The target was the ATP synthase epsilon chain from Acetobacteraceae.

Target sequence: MPLRVEIVSPAKRLVDRQVDMVVVPGMEGNIAAMPGRAPLMLQLRGGVVALYENEKIIDRYFVDGGFVDMGADHCTILADSARLMHELSADKAKDRLQELENDLAHVGSRAEDPYDAYDRLRAEIQKAQAEIEASEGHH

Starting binder, a nanobody (VHH), numbered sequentially along the chain: EVQLVESGGGLVQPGGSLTLSCAASGFTFSISLAAWYRQAPGKKRELVAYINSGGGTGYMKSVKGRFTISRDNAKNSVYLQMNSLRAEDTAVYYCAALFEGEEDMYWGQGTLVTVSS

In silico complex, binder last:
Amino acid sequence: MPLRVEIVSPAKRLVDRQVDMVVVPGMEGNIAAMPGRAPLMLQLRGGVVALYENEKIIDRYFVDGGFVDMGADHCTILADSARLMHELSADKAKDRLQELENDLAHVGSRAEDPYDAYDRLRAEIQKAQAEIEASEGHH
Amino acid sequence: EVQLVESGGGLVQPGGSLTLSCAASGFTFSISLAAWYRQAPGKKRELVAYINSGGGTGYMKSVKGRFTISRDNAKNSVYLQMNSLRAEDTAVYYCAALFEGEEDMYWGQGTLVTVSS
Repeated sequence: MPLRVEIVSPAKRLVDRQVDMVVVPGMEGNIAAMPGRAPLMLQLRGGVVALYENEKIIDRYFVDGGFVDMGADHCTILADSARLMHELSADKAKDRLQELENDLAHVGSRAEDPYDAYDRLRAEIQKAQAEIEASEGHH
Repeated sequence: EVQLVESGGGLVQPGGSLTLSCAASGFTFSISLAAWYRQAPGKKRELVAYINSGGGTGYMKSVKGRFTISRDNAKNSVYLQMNSLRAEDTAVYYCAALFEGEEDMYWGQGTLVTVSS
């Protein structure tokens, strides 16, 4: 049985199609959505959403976090932002990463709640790192 | 014409609570998904909470356990109950919805929540 995949950005539904499997970047690791899966809703980290047909990747999208709702016959991704792989920029992501690392080095001197600020910056750093890796991958 | 109208924002002390409401009008189709986003000054808009057509929900890590999204299909409305509010929750909160058969997300105008002593 095929799986209906939807990828929704803040502007619109970018993807609505049938595939065999989707791999999403969950906060605690990549996870597959496939037919017959028990219902699962979780937060996404920055990374690549991969769509599969016949055991081959047929499309990739980069998401900057979001939520996924998956079940026996569907996978709906509500992305904070989503881009095609060719829209990524390693150079911009490296500049962003440097800025974030500088901000992280100064958390204790400025933040009233440094543990919250630290967690938020680490999440943003992860997204920048993931974009760099996706931009410089073997495609 | 489709309109989403948020209400319920305001000034609240840390530890306080607010309920945000979002009413949809001008559409005869069901909401396939609804969400609350927020944008703090100088930050990118971020997804806060999500509810699907079957009532399943998801939350960003920093609000899980404090915020509850819900929907009332009879009133074509979506709600965000915000408890144990913190200063970092200060932001403009936006309601967004995607309707069955539509490709575009629809957005409300935003309602300001300020958490301050």

All structures and binding outcomes described here were predicted by computation, and none was measured in an experiment.

## Step 1: positions 52, 58 and 105

The binder received N to T at position 52, G to V at position 58 and M to F at position 105. N52 had hydrogen-bonded to target D69, and G58 had grazed target M41 and F67. M105 had rested against target V8, P10 and A11, with a backbone hydrogen bond to A11.

Predicted affinity fell far below that of the starting design. The variant could not be placed reliably on the target, so the loss could not be traced to any one substitution.

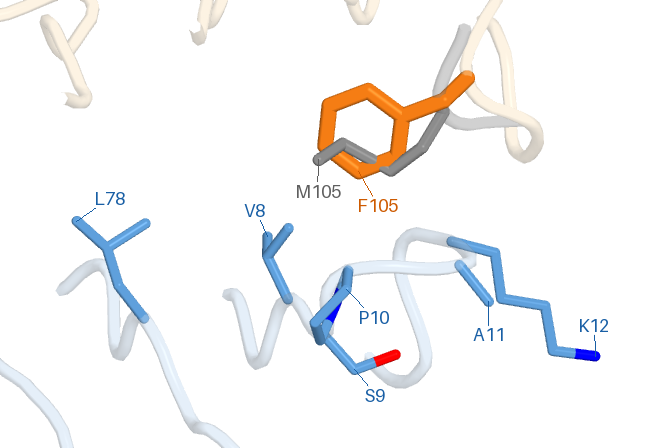
M to F at binder position 105 near target V8, P10 and A11, with the old side chain in gray, the new one in orange and target residues in blue. Throughout, dashed lines are the polar contacts of just the one model drawn; some don't hold up in repeat predictions, and the text doesn't count them.

## Step 2: positions 33, 35 and 105

This step combined L to I at position 33, A to W at position 35 and M to H at position 105. Binder L33 had lain against target L78, which A35 only brushed, while M105 had covered target V8, P10 and A11.

The variant was predicted to bind much worse, and its position on the target was uncertain. Crowding by tryptophan and loss of the methionine contacts were both possible causes.

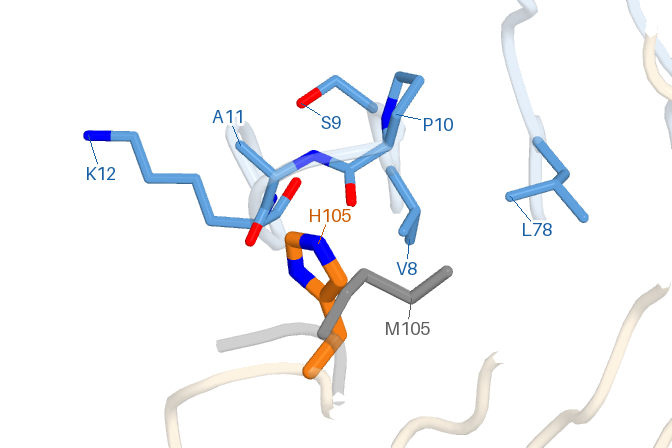
M to H at binder position 105, with the variant laid onto the earlier design's pose beside target V8, P10 and A11.

## Step 3: position 98

The only substitution was L to W at position 98, where the binder's leucine had contacted target V8 and R13.

Predicted affinity fell sharply, and no dependable complex emerged. The large indole ring probably did not fit among its existing neighbours.

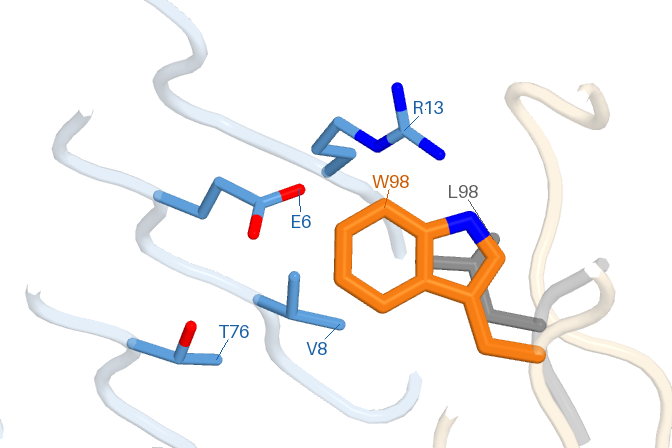
L to W at binder position 98, with target E6, V8, R13 and T76.

## Step 4: positions 50, 58 and 103

The substitutions were Y to N at position 50, G to L at position 58 and E to D at position 103. Binder Y50 had spanned target M41, F67, D69 and L78, with G58 at the edge of that patch. The backbone of binder E103 had paired with that of target R13.

Predicted affinity was much lower. No trustworthy arrangement was found, although a small polar asparagine would plausibly cover the largely hydrophobic patch poorly.

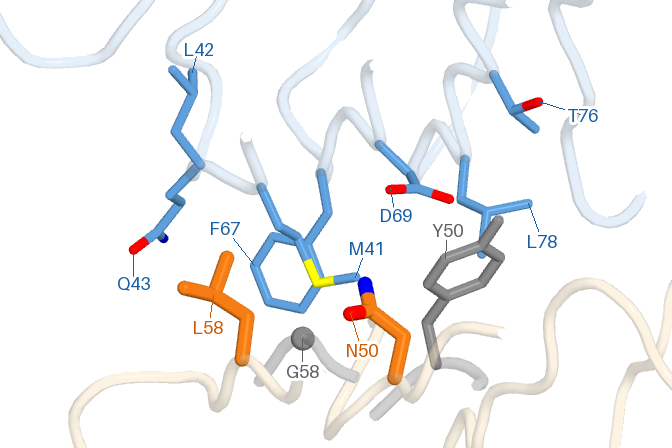
Y to N at binder position 50 and G to L at position 58, with target M41, F67, D69 and L78.

## Step 5: positions 59, 98 and 104

Next came Y to W at position 59, L to G at position 98 and D to F at position 104. Binder L98 had leaned on target V8 and R13. Y59 had only skimmed target Q43 and F67, as D104 had target A11 and K12.

This design was predicted to bind worse, and the starting sequence remained the best design so far. Its contacts were unresolved, but removing the leucine side chain may have left a gap.

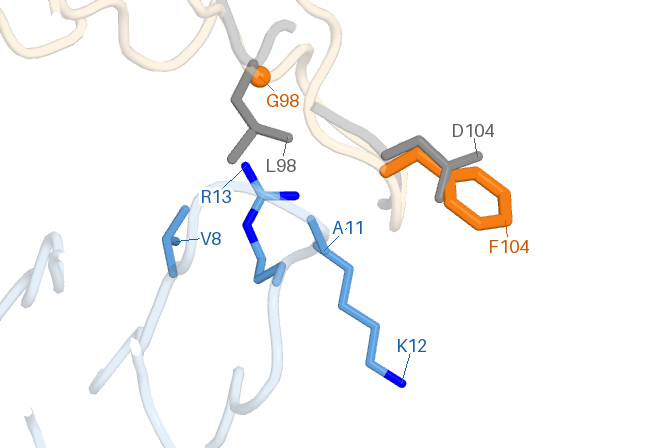
L to G at binder position 98 and D to F at position 104, with target V8, A11, K12 and R13.

## Step 6: position 58

G to A at position 58 added a methyl group where the binder had scarcely reached target M41 and F67.

Predicted affinity rose, and A58 was carried forward in the best design so far. The alanine sat against target F67, probably filling a small space beside the aromatic ring with nonpolar surface.

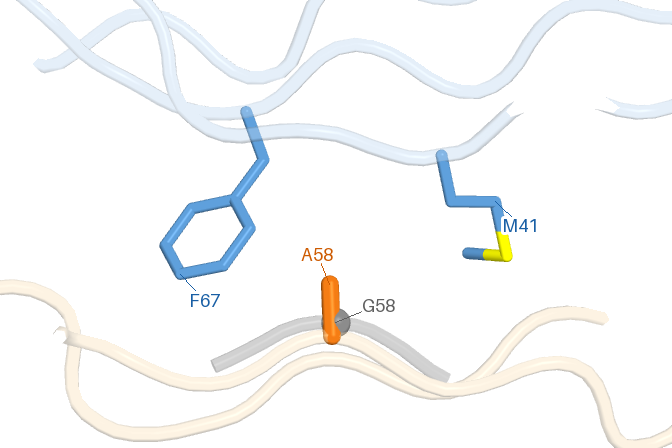
G to A at binder position 58, with target M41 and F67.

## Step 7: positions 50, 57 and 105

The binder took Y to K at position 50, T to W at position 57 and M to L at position 105. Y50 had contacted target M41, D69 and L78 and hydrogen-bonded to D69. T57 had grazed target M41, and M105 had lain over target V8, P10 and A11.

Against the best design so far, predicted affinity was far lower. The binding mode was unclear, though burying a charged lysine among hydrophobic residues may have contributed.

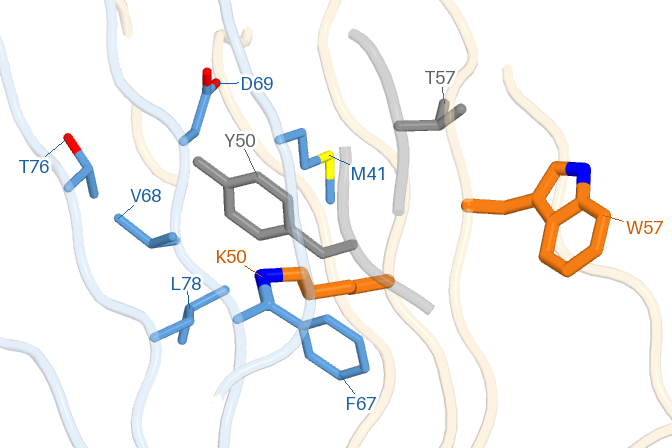
Y to K at binder position 50 and T to W at position 57, with target M41, F67, D69 and L78.

## Step 8: positions 50 and 103

Y to F at position 50 was paired with E to Y at position 103. Binder Y50 had hydrogen-bonded to target D69, and E103 had made a backbone bond with target R13.

Predicted affinity fell. Binder F50 contacted target M41, F67, D69 and L78, and Y103 kept the backbone bond. Losing either the hydroxyl or the negative charge near target K12 and R13 could have been responsible.

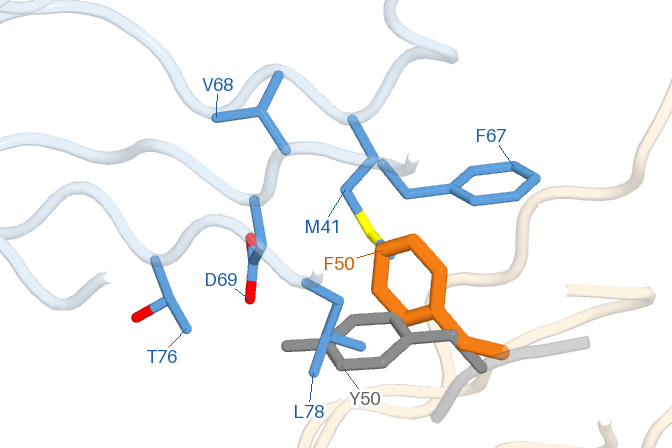
Y to F at binder position 50, with target M41, F67, D69 and L78.

## Step 9: positions 102 and 103

This step made E to D at position 102 and E to F at position 103. Both binder glutamates had held target R13 through backbone hydrogen bonds.

The result was a large fall in predicted affinity, with no well-defined complex. Since those bonds used the main chain, the new side chains may have acted by altering the shape of the binder's CDR3 loop.

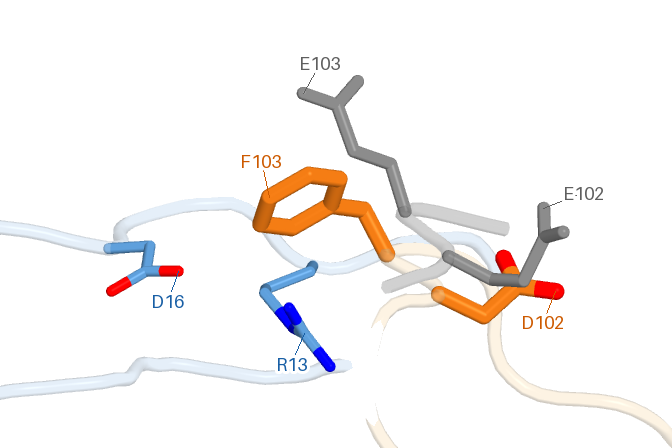
E to D at binder position 102 and E to F at position 103, with target R13 and D16.

## Step 10: positions 50, 56 and 58

The substitutions were Y to L at position 50, G to V at position 56 and A to L at position 58. Binder Y50 had engaged target M41, D69 and L78, G56 had brushed target M41, and A58 had met target F67.

The variant was predicted to bind worse. The new side chains all reached target M41, and L58 also touched target L42 and F67. However, the binder shifted: its L47 left target L78, and its L98 left target V8 and R13. Local gains apparently came at the expense of packing elsewhere.

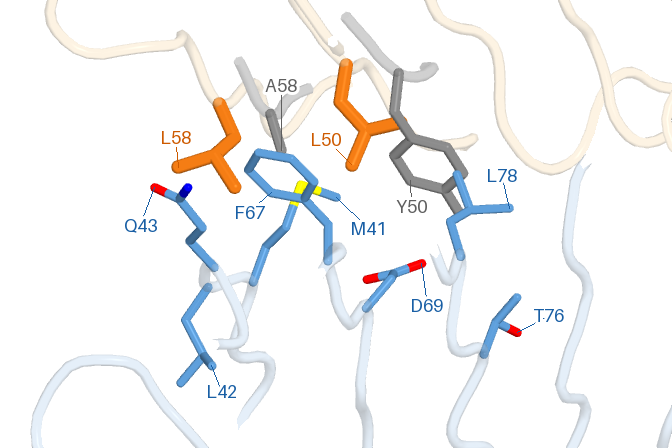
Y to L at binder position 50 and A to L at position 58, with target M41, L42, F67 and L78.

## Step 11: positions 50 and 58

Y to I at position 50 and A to V at position 58 replaced the tyrosine bonded to target D69 and the alanine beside target F67.

Predicted affinity was about unchanged, and neither substitution was kept. Binder I50 contacted target M41 and F67, while V58 reached these as well as target L42 and Q43. Binder L98 lost its contacts and E102 its bond to target R13, so gains and losses may have cancelled.

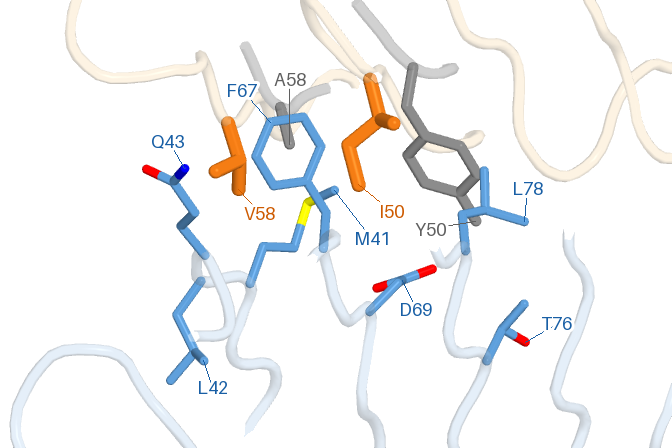
Y to I at binder position 50 and A to V at position 58, with target M41, L42, Q43 and F67.

## Step 12: positions 54, 98 and 105

The binder received G to Y at position 54, L to W at position 98 and M to T at position 105. G54 had made no lasting contact, L98 had touched target V8 and R13, and M105 had covered target V8, P10 and A11.

Predicted affinity was higher, and all three substitutions joined A58 in the best design so far. Binder Y54 met target H74, while W98 lay against target V8 and L78 and hydrogen-bonded to the backbone of S9. Binder T105 touched target P10 and bonded to the backbone of S9 and K12. Elsewhere, binder E100 gained a salt bridge with target R4, and F99 a backbone bond to target R13.

The same tryptophan had sharply lowered predicted affinity in step 3. The smaller threonine may have made room for it, although a role for Y54 could not be excluded.

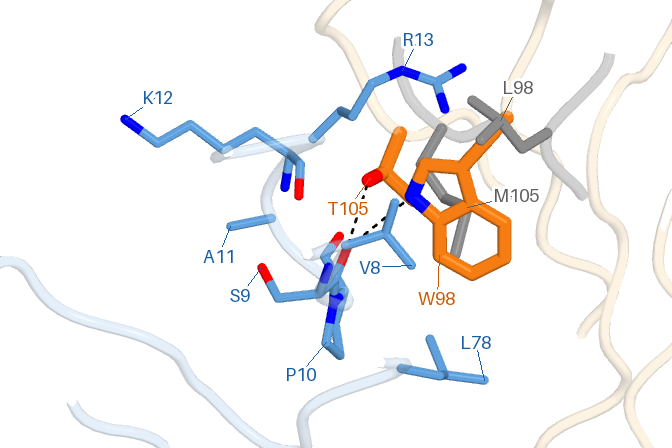
L to W at binder position 98 and M to T at position 105, with target V8, S9, P10, K12 and L78.

## Step 13: positions 50, 54 and 57

This step brought Y to R at position 50, Y to T at position 54 and T to F at position 57. Binder Y50 had contacted target M41, D69 and L78, Y54 had rested on target H74, and T57 had skimmed target M41.

Predicted affinity fell steeply. Binder R50 reached target F67, V68, D69 and L78 and bonded to the V68 backbone, but lost M41. Binder T54 made no stable contact, F57 stayed peripheral, and E100 came near the like charge of target D16. The new bond probably could not repay the burial of arginine and these other costs.

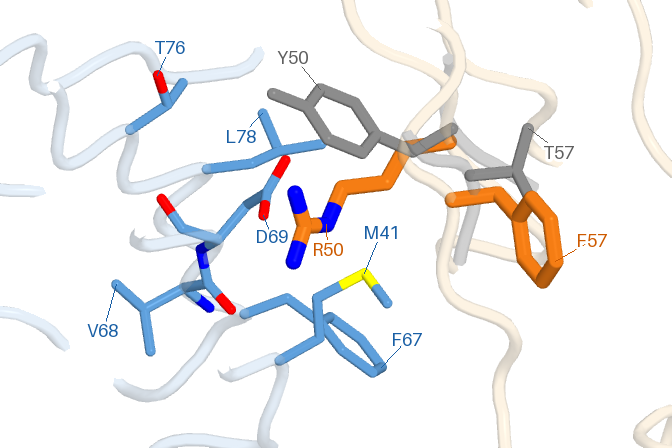
Y to R at binder position 50 and T to F at position 57, with target M41, F67, V68 and D69.

## Step 14: positions 32 and 105

S to Y at position 32 accompanied T to M at position 105. Binder S32 had hydrogen-bonded to target R13, and T105 to the target backbone at S9 and K12.

The design was predicted to bind far worse and had no reliable placement. As in step 3, it combined W98 with M105, suggesting that they competed for space, but the bulky Y32 was another possible cause.

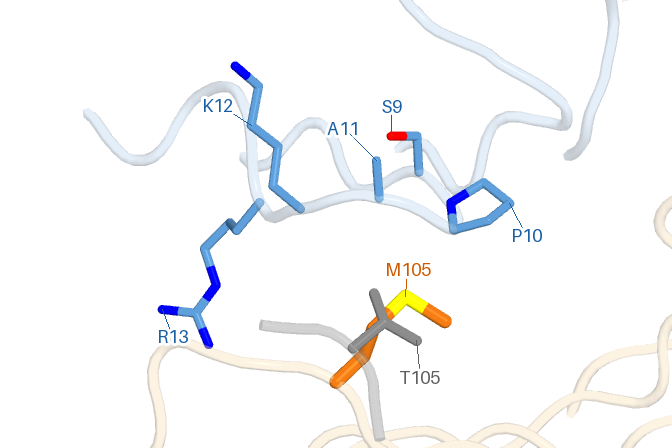
T to M at binder position 105, with target S9, P10, A11 and K12.

## Step 15: positions 50 and 57

The substitutions were Y to F at position 50 and T to I at position 57. Binder Y50 had touched target M41 and L78 and hydrogen-bonded to D69, while T57 had only grazed target M41.

Predicted affinity rose, and both substitutions entered the best design so far. Binder F50 nestled against target M41, F67 and L78, and I57 remained marginal. Binder Y54 gained a hydrogen bond to target R4. Binder K43 moved away from the like charge of target R120, though K44 lost a salt bridge with target E124.

A nonpolar ring plausibly suited this patch, but its effect was not isolated. The different outcome in step 8 may have reflected Y103 or the earlier background.

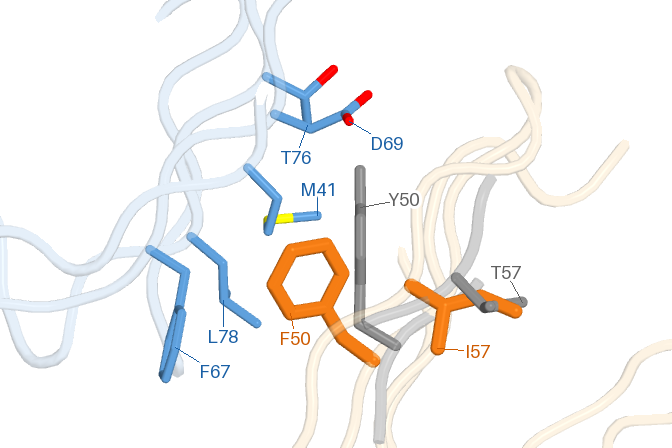
Y to F at binder position 50 and T to I at position 57, with target M41, F67, D69 and L78.

## Step 16: positions 98 and 103

W to L at position 98 was combined with E to P at position 103. Binder W98 had contacted target V8, R13 and L78 and bonded to the S9 backbone. E103 had formed a salt bridge with target K12 and a backbone bond with target R13.

Predicted affinity was lower. Binder L98 still touched target V8 and R13 but reached neither L78 nor S9, and P103 kept only the backbone bond. Either set of lost contacts could have mattered.

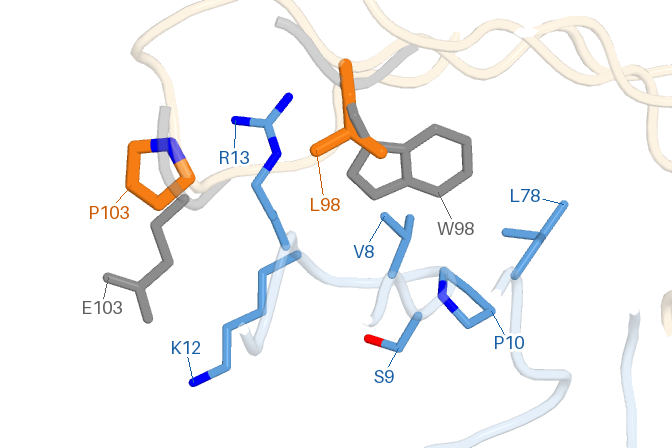
W to L at binder position 98 and E to P at position 103, with target V8, S9, K12, R13 and L78.

## Step 17: position 103

E to P at position 103 was made alone, replacing the glutamate that had engaged target K12 and R13.

Predicted affinity stayed about level, and E103 was retained. Proline preserved the backbone bond to target R13, so the salt bridge to K12 appeared dispensable. That pointed to the removal of binder W98 as the likely cause of the fall in step 16.

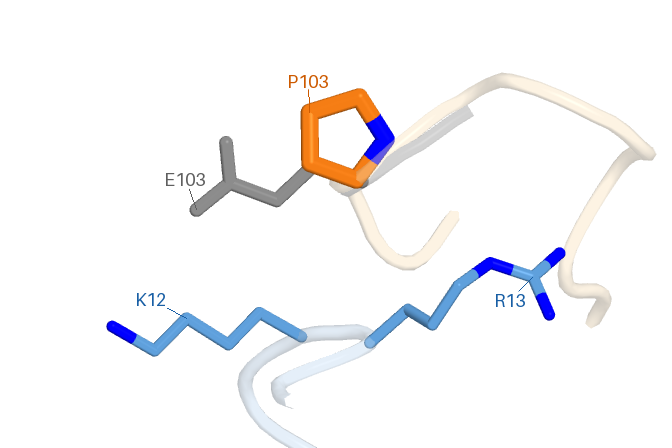
E to P at binder position 103, with target K12 and R13.

## The resulting design and the target's preferences

The overall best design came from step 15 and was predicted to bind far better than the start, with a confidently modelled interface. Its new residues were F50, Y54, I57, A58, W98 and T105.

Final sequence: EVQLVESGGGLVQPGGSLTLSCAASGFTFSISLAAWYRQAPGKKRELVAFINSYGGIAYMKSVKGRFTISRDNAKNSVYLQMNSLRAEDTAVYYCAAWFEGEEDTYWGQGTLVTVSS

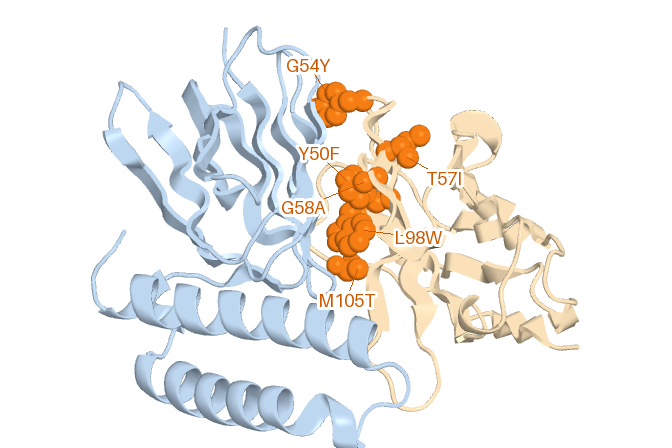
The whole final complex, with the target in pale blue, the binder in pale orange and the side chains that differ from the start as orange spheres.

The predictions favored nonpolar cover for target M41, F67 and L78, supplied by binder L33, L47, F50 and A58. Alanine at position 58 was the only substitution shown to raise predicted affinity by itself. Position 50 appeared to need a ring or another hydrophobic side chain, and could do without a hydrogen bond to target D69.

Along target V8 to R13, the predictions favored close packing together with hydrogen bonds to the backbone. Binder W98 served well alongside a small, polar T105, supported by W107 and the main chain at positions 99, 102 and 103. In the best design, binder S32 also bonded to target R13, N52 to target D69, and Y54 and E100 to target R4.

The predictions disfavored binders with N, K or R at position 50, leucine at position 58, an aromatic residue at position 103, or W98 together with M105. Most of these were tried alongside other substitutions, so they marked combinations to avoid more firmly than individual residues.